# Designing an antibody against an iron-only hydrogenase system regulator

A glutamate projects from a helix of the iron-only hydrogenase system regulator from Bacillota, and in the starting model an antibody's heavy-chain loops gather around it. The light chain lies alongside, over a stretch of the target dotted with arginines. The binder is an Fv, the paired variable domains of an antibody, and the target sequence may be just one domain of the full protein. Nothing here is measured in a lab: every structure and every outcome is a computer prediction.

Target sequence: MATGLTVFGIMVDQRDQNAPDMQEVITKYGRDIIGRMGVPSPSKEQGLITLIYEGESKNVTVFRKELEDISGVTVQTMTFTQ

Starting design: VH: QVQLQQSDAELVKPGASVKISCKASGYTSTYKFMHWVKQKPEQGLEWIGYIIPGDGETKYNEKFKGKATLTADKSSSTAYMQLNSLTSEDSAVYFCKMTLFPYWGQGTTLTVSS VL: DIVMTQSQKFMSTSLGNRVSVTCKASQNVYSIVAWFQQKPGQSPKTLIYSATRRNSGVPDRFTGSGSGTDFTLTINNVQSEDLAEYFCQQGLEVPLTFGGGTKLEIK

Predicted starting complex, target first:
Amino acid sequence: MATGLTVFGIMVDQRDQNAPDMQEVITKYGRDIIGRMGVPSPSKEQGLITLIYEGESKNVTVFRKELEDISGVTVQTMTFTQ
Amino acid sequence: QVQLQQSDAELVKPGASVKISCKASGYTSTYKFMHWVKQKPEQGLEWIGYIIPGDGETKYNEKFKGKATLTADKSSSTAYMQLNSLTSEDSAVYFCKMTLFPYWGQGTTLTVSS
Amino acid sequence: DIVMTQSQKFMSTSLGNRVSVTCKASQNVYSIVAWFQQKPGQSPKTLIYSATRRNSGVPDRFTGSGSGTDFTLTINNVQSEDLAEYFCQQGLEVPLTFGGGTKLEIK
Repeated sequence: MATGLTVFGIMVDQRDQNAPDMQEVITKYGRDIIGRMGVPSPSKEQGLITLIYEGESKNVTVFRKELEDISGVTVQTMTFTQ
Repeated sequence: QVQLQQSDAELVKPGASVKISCKASGYTSTYKFMHWVKQKPEQGLEWIGYIIPGDGETKYNEKFKGKATLTADKSSSTAYMQLNSLTSEDSAVYFCKMTLFPYWGQGTTLTVSS
Repeated sequence: DIVMTQSQKFMSTSLGNRVSVTCKASQNVYSIVAWFQQKPGQSPKTLIYSATRRNSGVPDRFTGSGSGTDFTLTINNVQSEDLAEYFCQQGLEVPLTFGGGTKLEIK
């Protein structure tokens, strides 16, 4: 399994309602997150979270799917392999 | 509102096992995590582990592997924690809770007396 | 594991004063910190999550601040019902870890 750096771009709609469920999933993978930035957008009740994840590509796929299963969450990824 | 209702206090002998329940109501999220926390009298809090009731996935604090077993019954919205081979060091209040959701169960007091 | 340290175990204050409870993480936890209040004989009650967001029903006199490694819970206009122990918790990764607690006494 290839280990690489993956940028997760995570948009969460209705942030107050959906961010807790999103964070529960992120916490599951927290040991492999080496960077995080959040930008709130209160005027649209959205939030953008950027994660730098270091791990195997199979785990990236599972993590992305678990996030996408949350209502109001949209995920984009960009992976840099060795 | 979400409410977490735990089973009643237990008084047990060393070497026994106990099973503590935590019933959730008012919340139906697909990715509901249930965390368990130990608090000894006049001491801090220790995370035991979590279960994801929807698929039964668990993760344990290394300190509690072999001591605690987490299970869930999705149909009754109830999570369970079994504690095995009890000693006086297991006497504590045990809570169920969520990471970011603000609800704690009321606590279950376990007393292990020799 | 991420260590959460509350350097003051006890604090004493008077009604109406302002008090600040501090919490330091052993590594960057961004803003993924919760504060909770535990009154004697009761279960904890979450006051603040995501470092600064008040939980529903929590009075405005409770505020959370900080990011990275240094976090503060500030209680303005301290009331008699604020007699409690206050804990911080990081939620960035498992194992979830908690500060040792700060007991607030009110004279």

Residues are numbered sequentially along each chain, not by an antibody scheme. The glutamate is target E24, which hydrogen-bonds to heavy-chain H35 and T99 and rests against heavy-chain F33. Farther along the helix, target K28 forms a salt bridge with heavy-chain E57. The light-chain loop CDR-L3 meets target T27, G30 and R31, while CDR-L1 covers target G35 and R36 on a strand.

A script makes each candidate by placing one or more replacements in the best design so far, called the reference. At first, that is the starting design.

Candidate 1. Heavy-chain Y31K with light-chain I32L and E93D ranks far lower than the reference. The tyrosine lies against target V25, E66, D69 and I70 and hydrogen-bonds to D69, whereas the lysine only grazes D69. The leucine keeps the isoleucine's contacts. The aspartate gains a salt bridge and a hydrogen bond to target R31, but the pose shifts and light-chain D1 loses its own bridge to that arginine. Losing the ring's broad contact may be the cost, though the replacements cannot be judged separately.

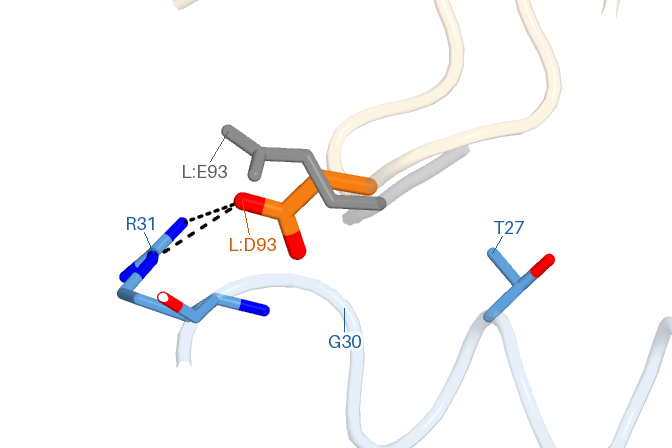
Light-chain E93D beside target T27, G30 and R31, with the old side chain in gray, the new one in orange and target residues in blue. Each close-up shows one of several predicted models, with close polar atoms joined by dashes; the text goes by what most predictions agree on, which may be fewer bonds.

Candidate 2. Pairing heavy-chain F33K with light-chain E93D also ranks far lower. The phenylalanine's contact with target E24 and V25 disappears, and the antibody adopts a different pose, with the new lysine near the like charge of target K65 and the aspartate lacking a lasting partner. A lysine might look like a natural match for target E24, but no such pair forms in the model.

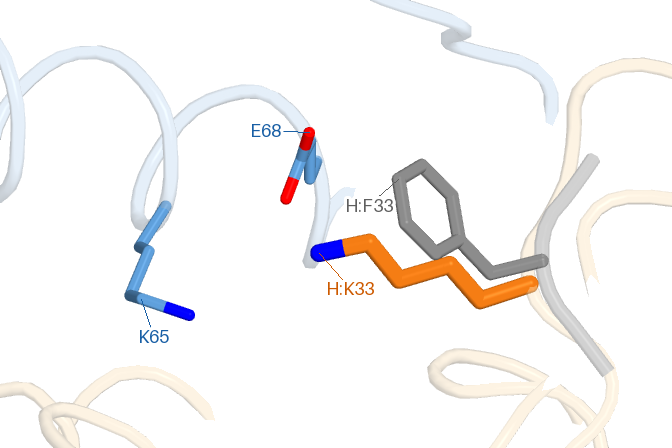
Heavy-chain F33K with target K65 and E68, the old binder overlaid on the new pose.

Candidate 3. With light-chain P95S alone, the design ranks far lower. The proline only brushes target R31, yet with serine the antibody can no longer be placed reliably. So faint a contact does not explain the result. Proline restricts the backbone, and it may hold CDR-L3 in the shape its neighbors need.

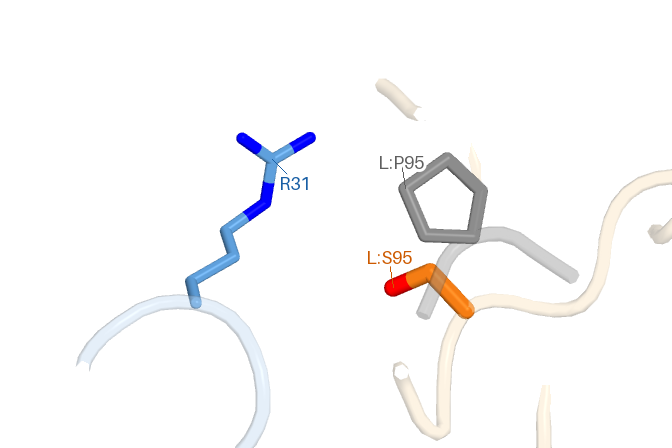
Light-chain P95S near target R31, the variant overlaid on the earlier design's pose.

Candidate 4. Heavy-chain T28I and F33K, together with light-chain V94S, rank lower. Heavy-chain position 28 makes no consistent contact with either side chain. The pose changes, again leaving the lysine near target K65, and the serine lacks the valine's backbone hydrogen bond to target R31. F33K is the replacement shared with candidate 2, which suggests that the ring helps seat the antibody on the helix.

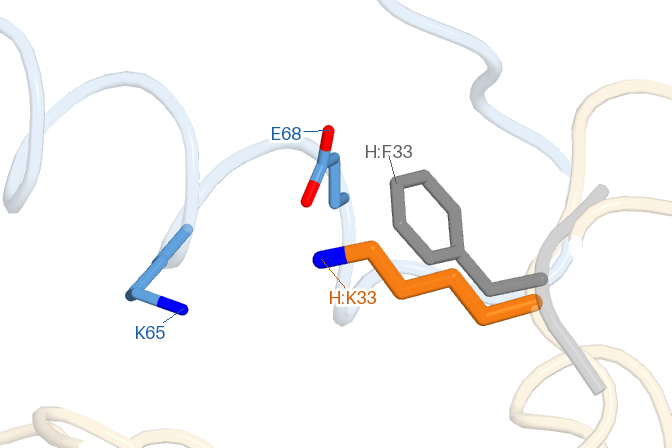
Heavy-chain F33K and target K65 and E68, with the old binder superimposed on the new pose.

Candidate 5. Light-chain G91Y ranks higher and becomes the reference. The backbone hydrogen bond to target T27 survives, and the new ring settles against target Q23, where glycine has no side chain to offer. Elsewhere, light-chain I32 gives up its contact with target Q23, and heavy-chain Y31 stops leaning on target D69. The tyrosine earns the credit as the only replacement, probably because it fills space beside the helix.

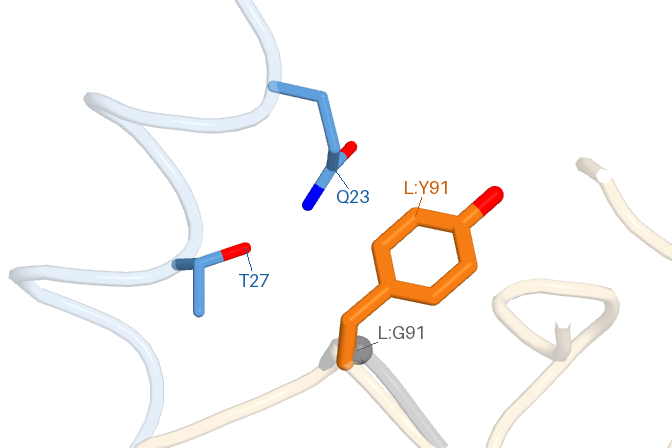
Light-chain G91Y with target Q23 and T27.

Candidate 6. Adding heavy-chain T99G and light-chain L92F ranks higher again, and both are carried forward. The leucine only skims target T27 and G30, while the phenylalanine reaches the hydrophobic side chain of target I33. Light-chain Y30 also gains a hydrogen bond to the backbone of target I34. The glycine surrenders the threonine's hydrogen bond to target E24, and heavy-chain F33 loses touch with target V25. The light-chain gains plausibly outweigh those losses, though glycine could also help by letting its loop relax.

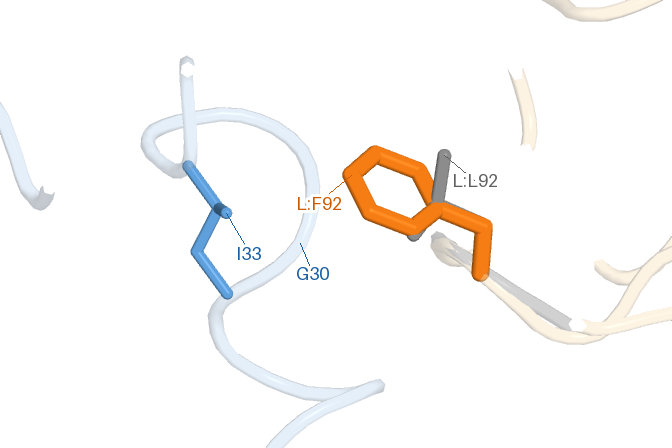
Light-chain L92F with target G30 and I33.

Candidate 7. The combination of heavy-chain Y31N and L100V with light-chain V94D ranks lower. By now heavy-chain position 31 has no stable contact, as either tyrosine or asparagine. The new valine stays against target E24 and adds a backbone hydrogen bond to it, but drops the leucine's contact with target Q23. The aspartate preserves the backbone bond to target R31. These contacts offer no clear cause, although a charge in place of nonpolar light-chain V94 is one suspect.

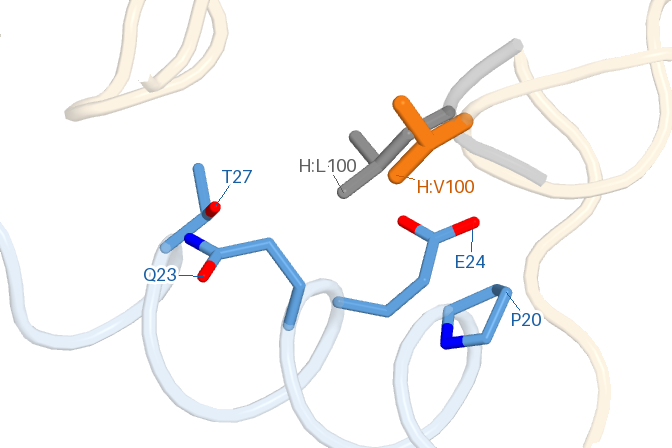
Heavy-chain L100V among target P20, Q23, E24 and T27.

Candidate 8. Heavy-chain Y50F plus light-chain Y30L and P95V ranks far lower, and no dependable pose emerges. In the reference, heavy-chain Y50 and light-chain P95 make only glancing contacts. Light-chain Y30 does more, covering target G35 and R36 and hydrogen-bonding to the backbone of I34. Leucine has neither its flat ring nor its hydroxyl. Still, replacing the proline is enough to unsettle candidate 3, so the blame cannot be pinned on Y30L.

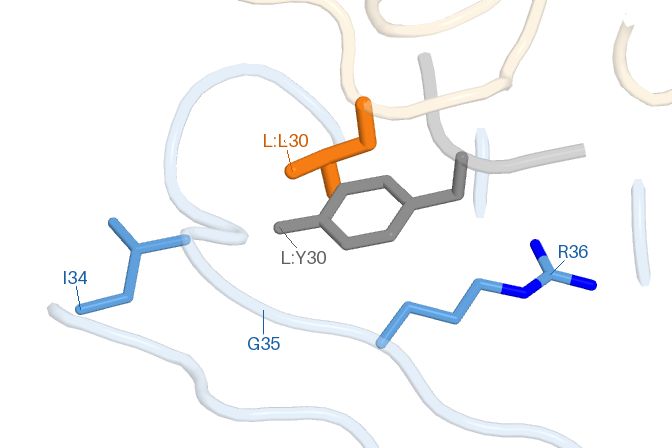
Light-chain Y30L beside target I34, G35 and R36.

Candidate 9. With heavy-chain Y50M and L100T and light-chain R53E, the design ranks about level, and the reference stays. The methionine and heavy-chain K59 both come to rest on target K28. The threonine trades target Q23 for P20 and adds a backbone hydrogen bond to E24. Reversing the light-chain charge removes a likely repulsion from target R15 along with a salt bridge to D16, and light-chain Y30 loses its bond to target I34. Gains and losses may simply cancel.

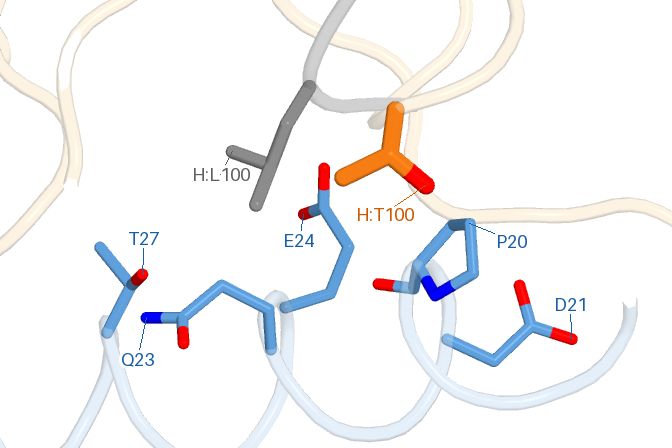
Heavy-chain L100T with target P20, D21, Q23, E24 and T27.

Candidate 10. Heavy-chain G99S with light-chain F92L ranks lower. Serine, like glycine, hardly reaches target E24. Going back to leucine forfeits the contact with target I33, and the hydrogen bond from light-chain Y30 to target I34 goes too. This mirrors candidate 6 and strengthens the case for phenylalanine, although heavy-chain position 99 changes in both comparisons.

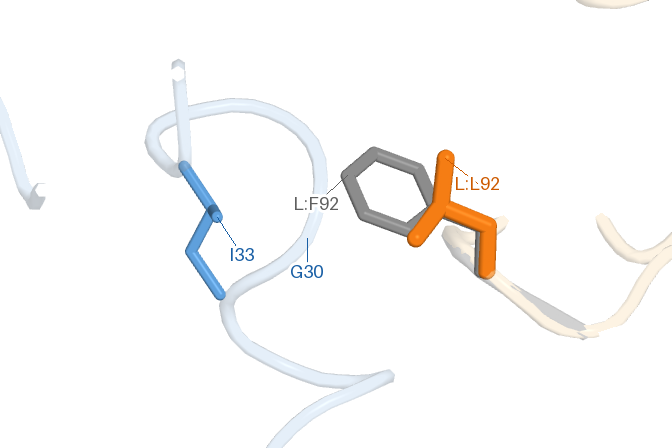
Light-chain F92L next to target G30 and I33.

Candidate 11. Enlarging two heavy-chain rings, with F33W and F101W, gives a design that ranks lower. The first tryptophan keeps target E24 and adds V25 and K28, while the second keeps target P20 and adds Q23. The contacts alone do not account for the drop. One possibility is that the extra bulk crowds the loops around the helix.

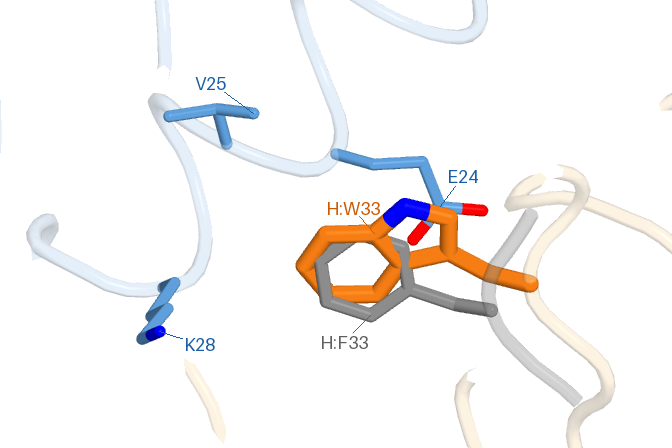
Heavy-chain F33W with target E24, V25 and K28.

Candidate 12. Heavy-chain Y31K and L100A with light-chain V94L rank higher, and all three enter the reference. The lysine, like the tyrosine it replaces, has no regular partner. The alanine sits against target P20 instead of Q23 and E24. The new light-chain leucine retains the backbone hydrogen bond to target R31 and extends onto T27 and K28, while heavy-chain F33 and Y50 also close in on target K28. A lysine has a long hydrocarbon stem beneath its charge, so surrounding it with nonpolar groups is a plausible source of the gain.

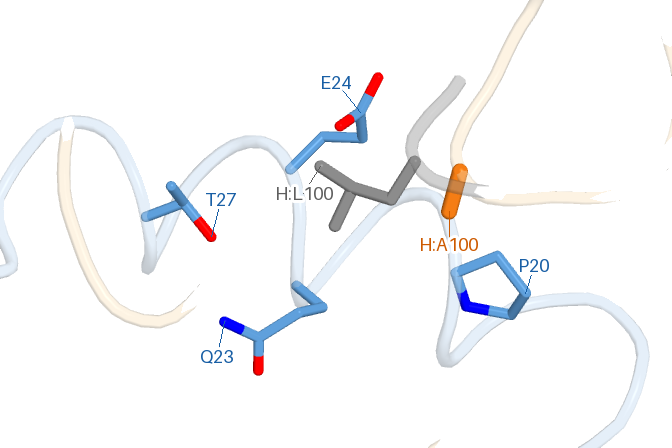
Heavy-chain L100A with target P20, Q23, E24 and T27.

Candidate 13. A design carrying heavy-chain F33K and A100Y and light-chain Y30H ranks far lower. Its position on the target becomes uncertain, so new contacts cannot be read. The replacements remove the ring against target E24 and K28, put a bulky group where alanine meets target P20, and alter the residue covering target G35 and R36. Any of these could contribute.

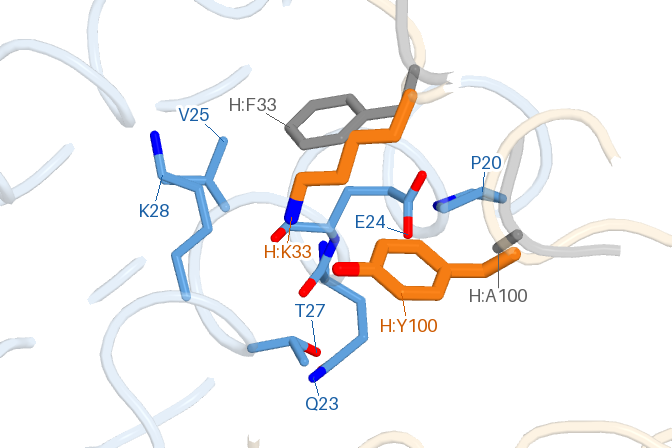
Heavy-chain A100Y and F33K with target P20, Q23, E24, V25, T27 and K28, the variant overlaid on the earlier design's pose.

Candidate 14. Light-chain I32M leaves the ranking essentially unchanged and is not kept. Methionine lies against target Q23 and R36, as isoleucine does in the current reference. The position seems to accept nonpolar side chains of similar size without demanding one shape.

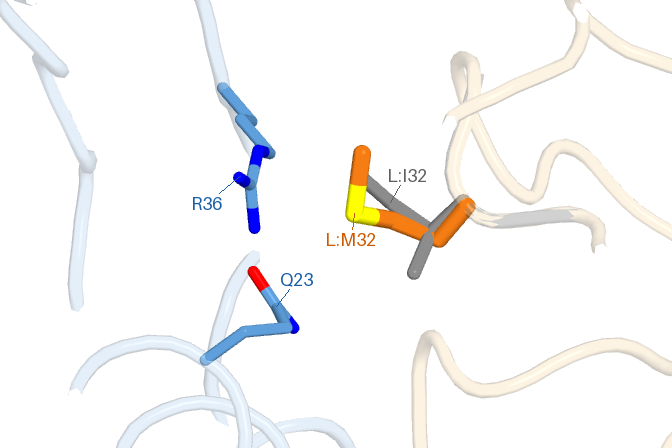
Light-chain I32M with target Q23 and R36.

Candidate 15. Heavy-chain E57N with light-chain I32L ranks about even, so the reference holds. The leucine maintains contact with target Q23 and R36. The asparagine loses the salt bridge to target K28 but also removes a negative charge near target E66, which may compensate. Elsewhere, heavy-chain F33 regains target V25, and light-chain R53 loses its bridge to target D16. Neither salt bridge appears essential in this setting.

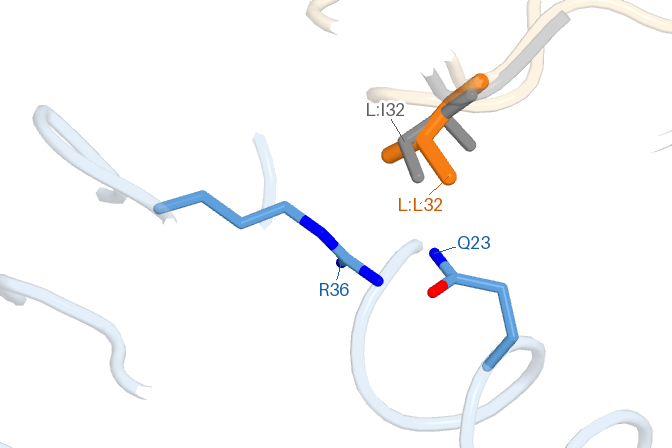
Light-chain I32L beside target Q23 and R36.

Candidate 16. Combining heavy-chain F33K with light-chain Y91G and F92L ranks far lower. The rings that meet target E24, K28, Q23 and I33 are gone, and the antibody settles into another pose. There the lysine is near the like charge of target K65, the glycine makes a backbone hydrogen bond to that same residue, and the leucine grazes target V62 and K65. The result fits the idea that these aromatic residues together hold the antibody at its site.

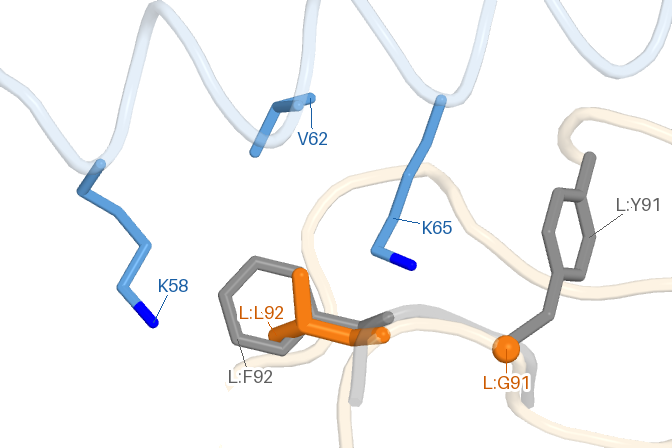
Light-chain F92L and Y91G with target K58, V62 and K65, the old binder overlaid on the new pose.

Candidate 17. On its own, light-chain L94D ranks far lower. The backbone hydrogen bond to target R31 remains, but the contacts with target T27 and K28 vanish, which points to the side chain. Although target K28 and R31 are both positive, the aspartate forms a salt bridge with neither. This spot appears to need nonpolar bulk, in keeping with the lower ranks of the earlier candidates that put serine or aspartate here.

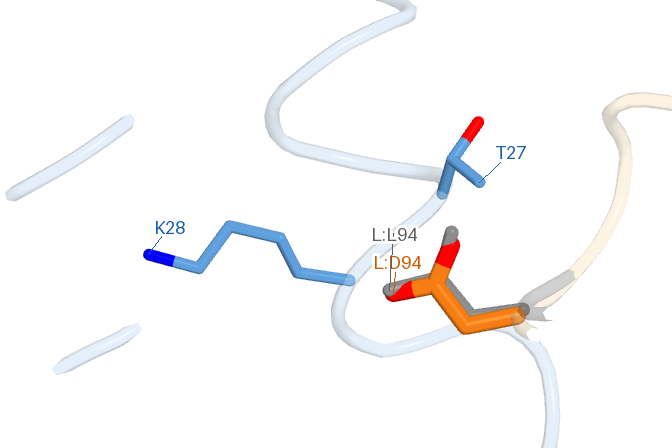
Light-chain L94D with target T27 and K28.

The best design overall is candidate 12, which ranks far higher than the start and has a confidently predicted interface. It carries heavy-chain Y31K, T99G and L100A, and light-chain G91Y, L92F and V94L.

Final design: VH: QVQLQQSDAELVKPGASVKISCKASGYTSTKKFMHWVKQKPEQGLEWIGYIIPGDGETKYNEKFKGKATLTADKSSSTAYMQLNSLTSEDSAVYFCKMGAFPYWGQGTTLTVSS VL: DIVMTQSQKFMSTSLGNRVSVTCKASQNVYSIVAWFQQKPGQSPKTLIYSATRRNSGVPDRFTGSGSGTDFTLTINNVQSEDLAEYFCQQYFELPLTFGGGTKLEIK

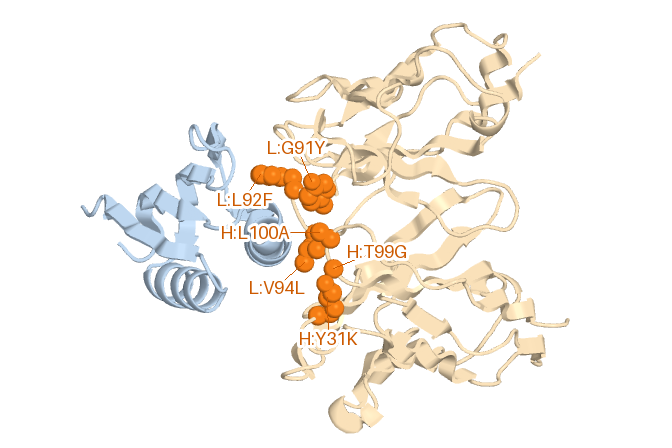
The whole final complex, with the target in pale blue, the binder in pale orange and the side chains that differ from the start as orange spheres.

Against this target, the predictions favor aromatic and nonpolar side chains along CDR-L3. That means tyrosine at light-chain 91 against target Q23, phenylalanine at light-chain 92 against target I33, and leucine at light-chain 94 across target T27 and K28. Single replacements support the tyrosine and the leucine, while the phenylalanine's case rests on paired ones. The favored loop also keeps its backbone hydrogen bonds to target T27 and R31, and it keeps light-chain P95, probably for shape.

Around that loop, the highest-ranked design retains heavy-chain F33 and H35 at target E24, and light-chain Y30 on the target's strand, though the histidine is never varied and the other two never change alone. Small residues suit heavy-chain positions 99 and 100, with their individual effects unresolved. There is more freedom at light-chain 32, where similar nonpolar residues serve, and apparently at heavy-chain 57 and light-chain 53, whose salt bridges each come with a like charge nearby.

The predictions argue against lysine at heavy-chain 33, aspartate at light-chain 94, losing the CDR-L3 proline, and putting tryptophan at both heavy-chain 33 and 101. For all the charges on this surface, they favor well-fitted rings and nonpolar side chains at the heart of the site over opposite charges put in their place.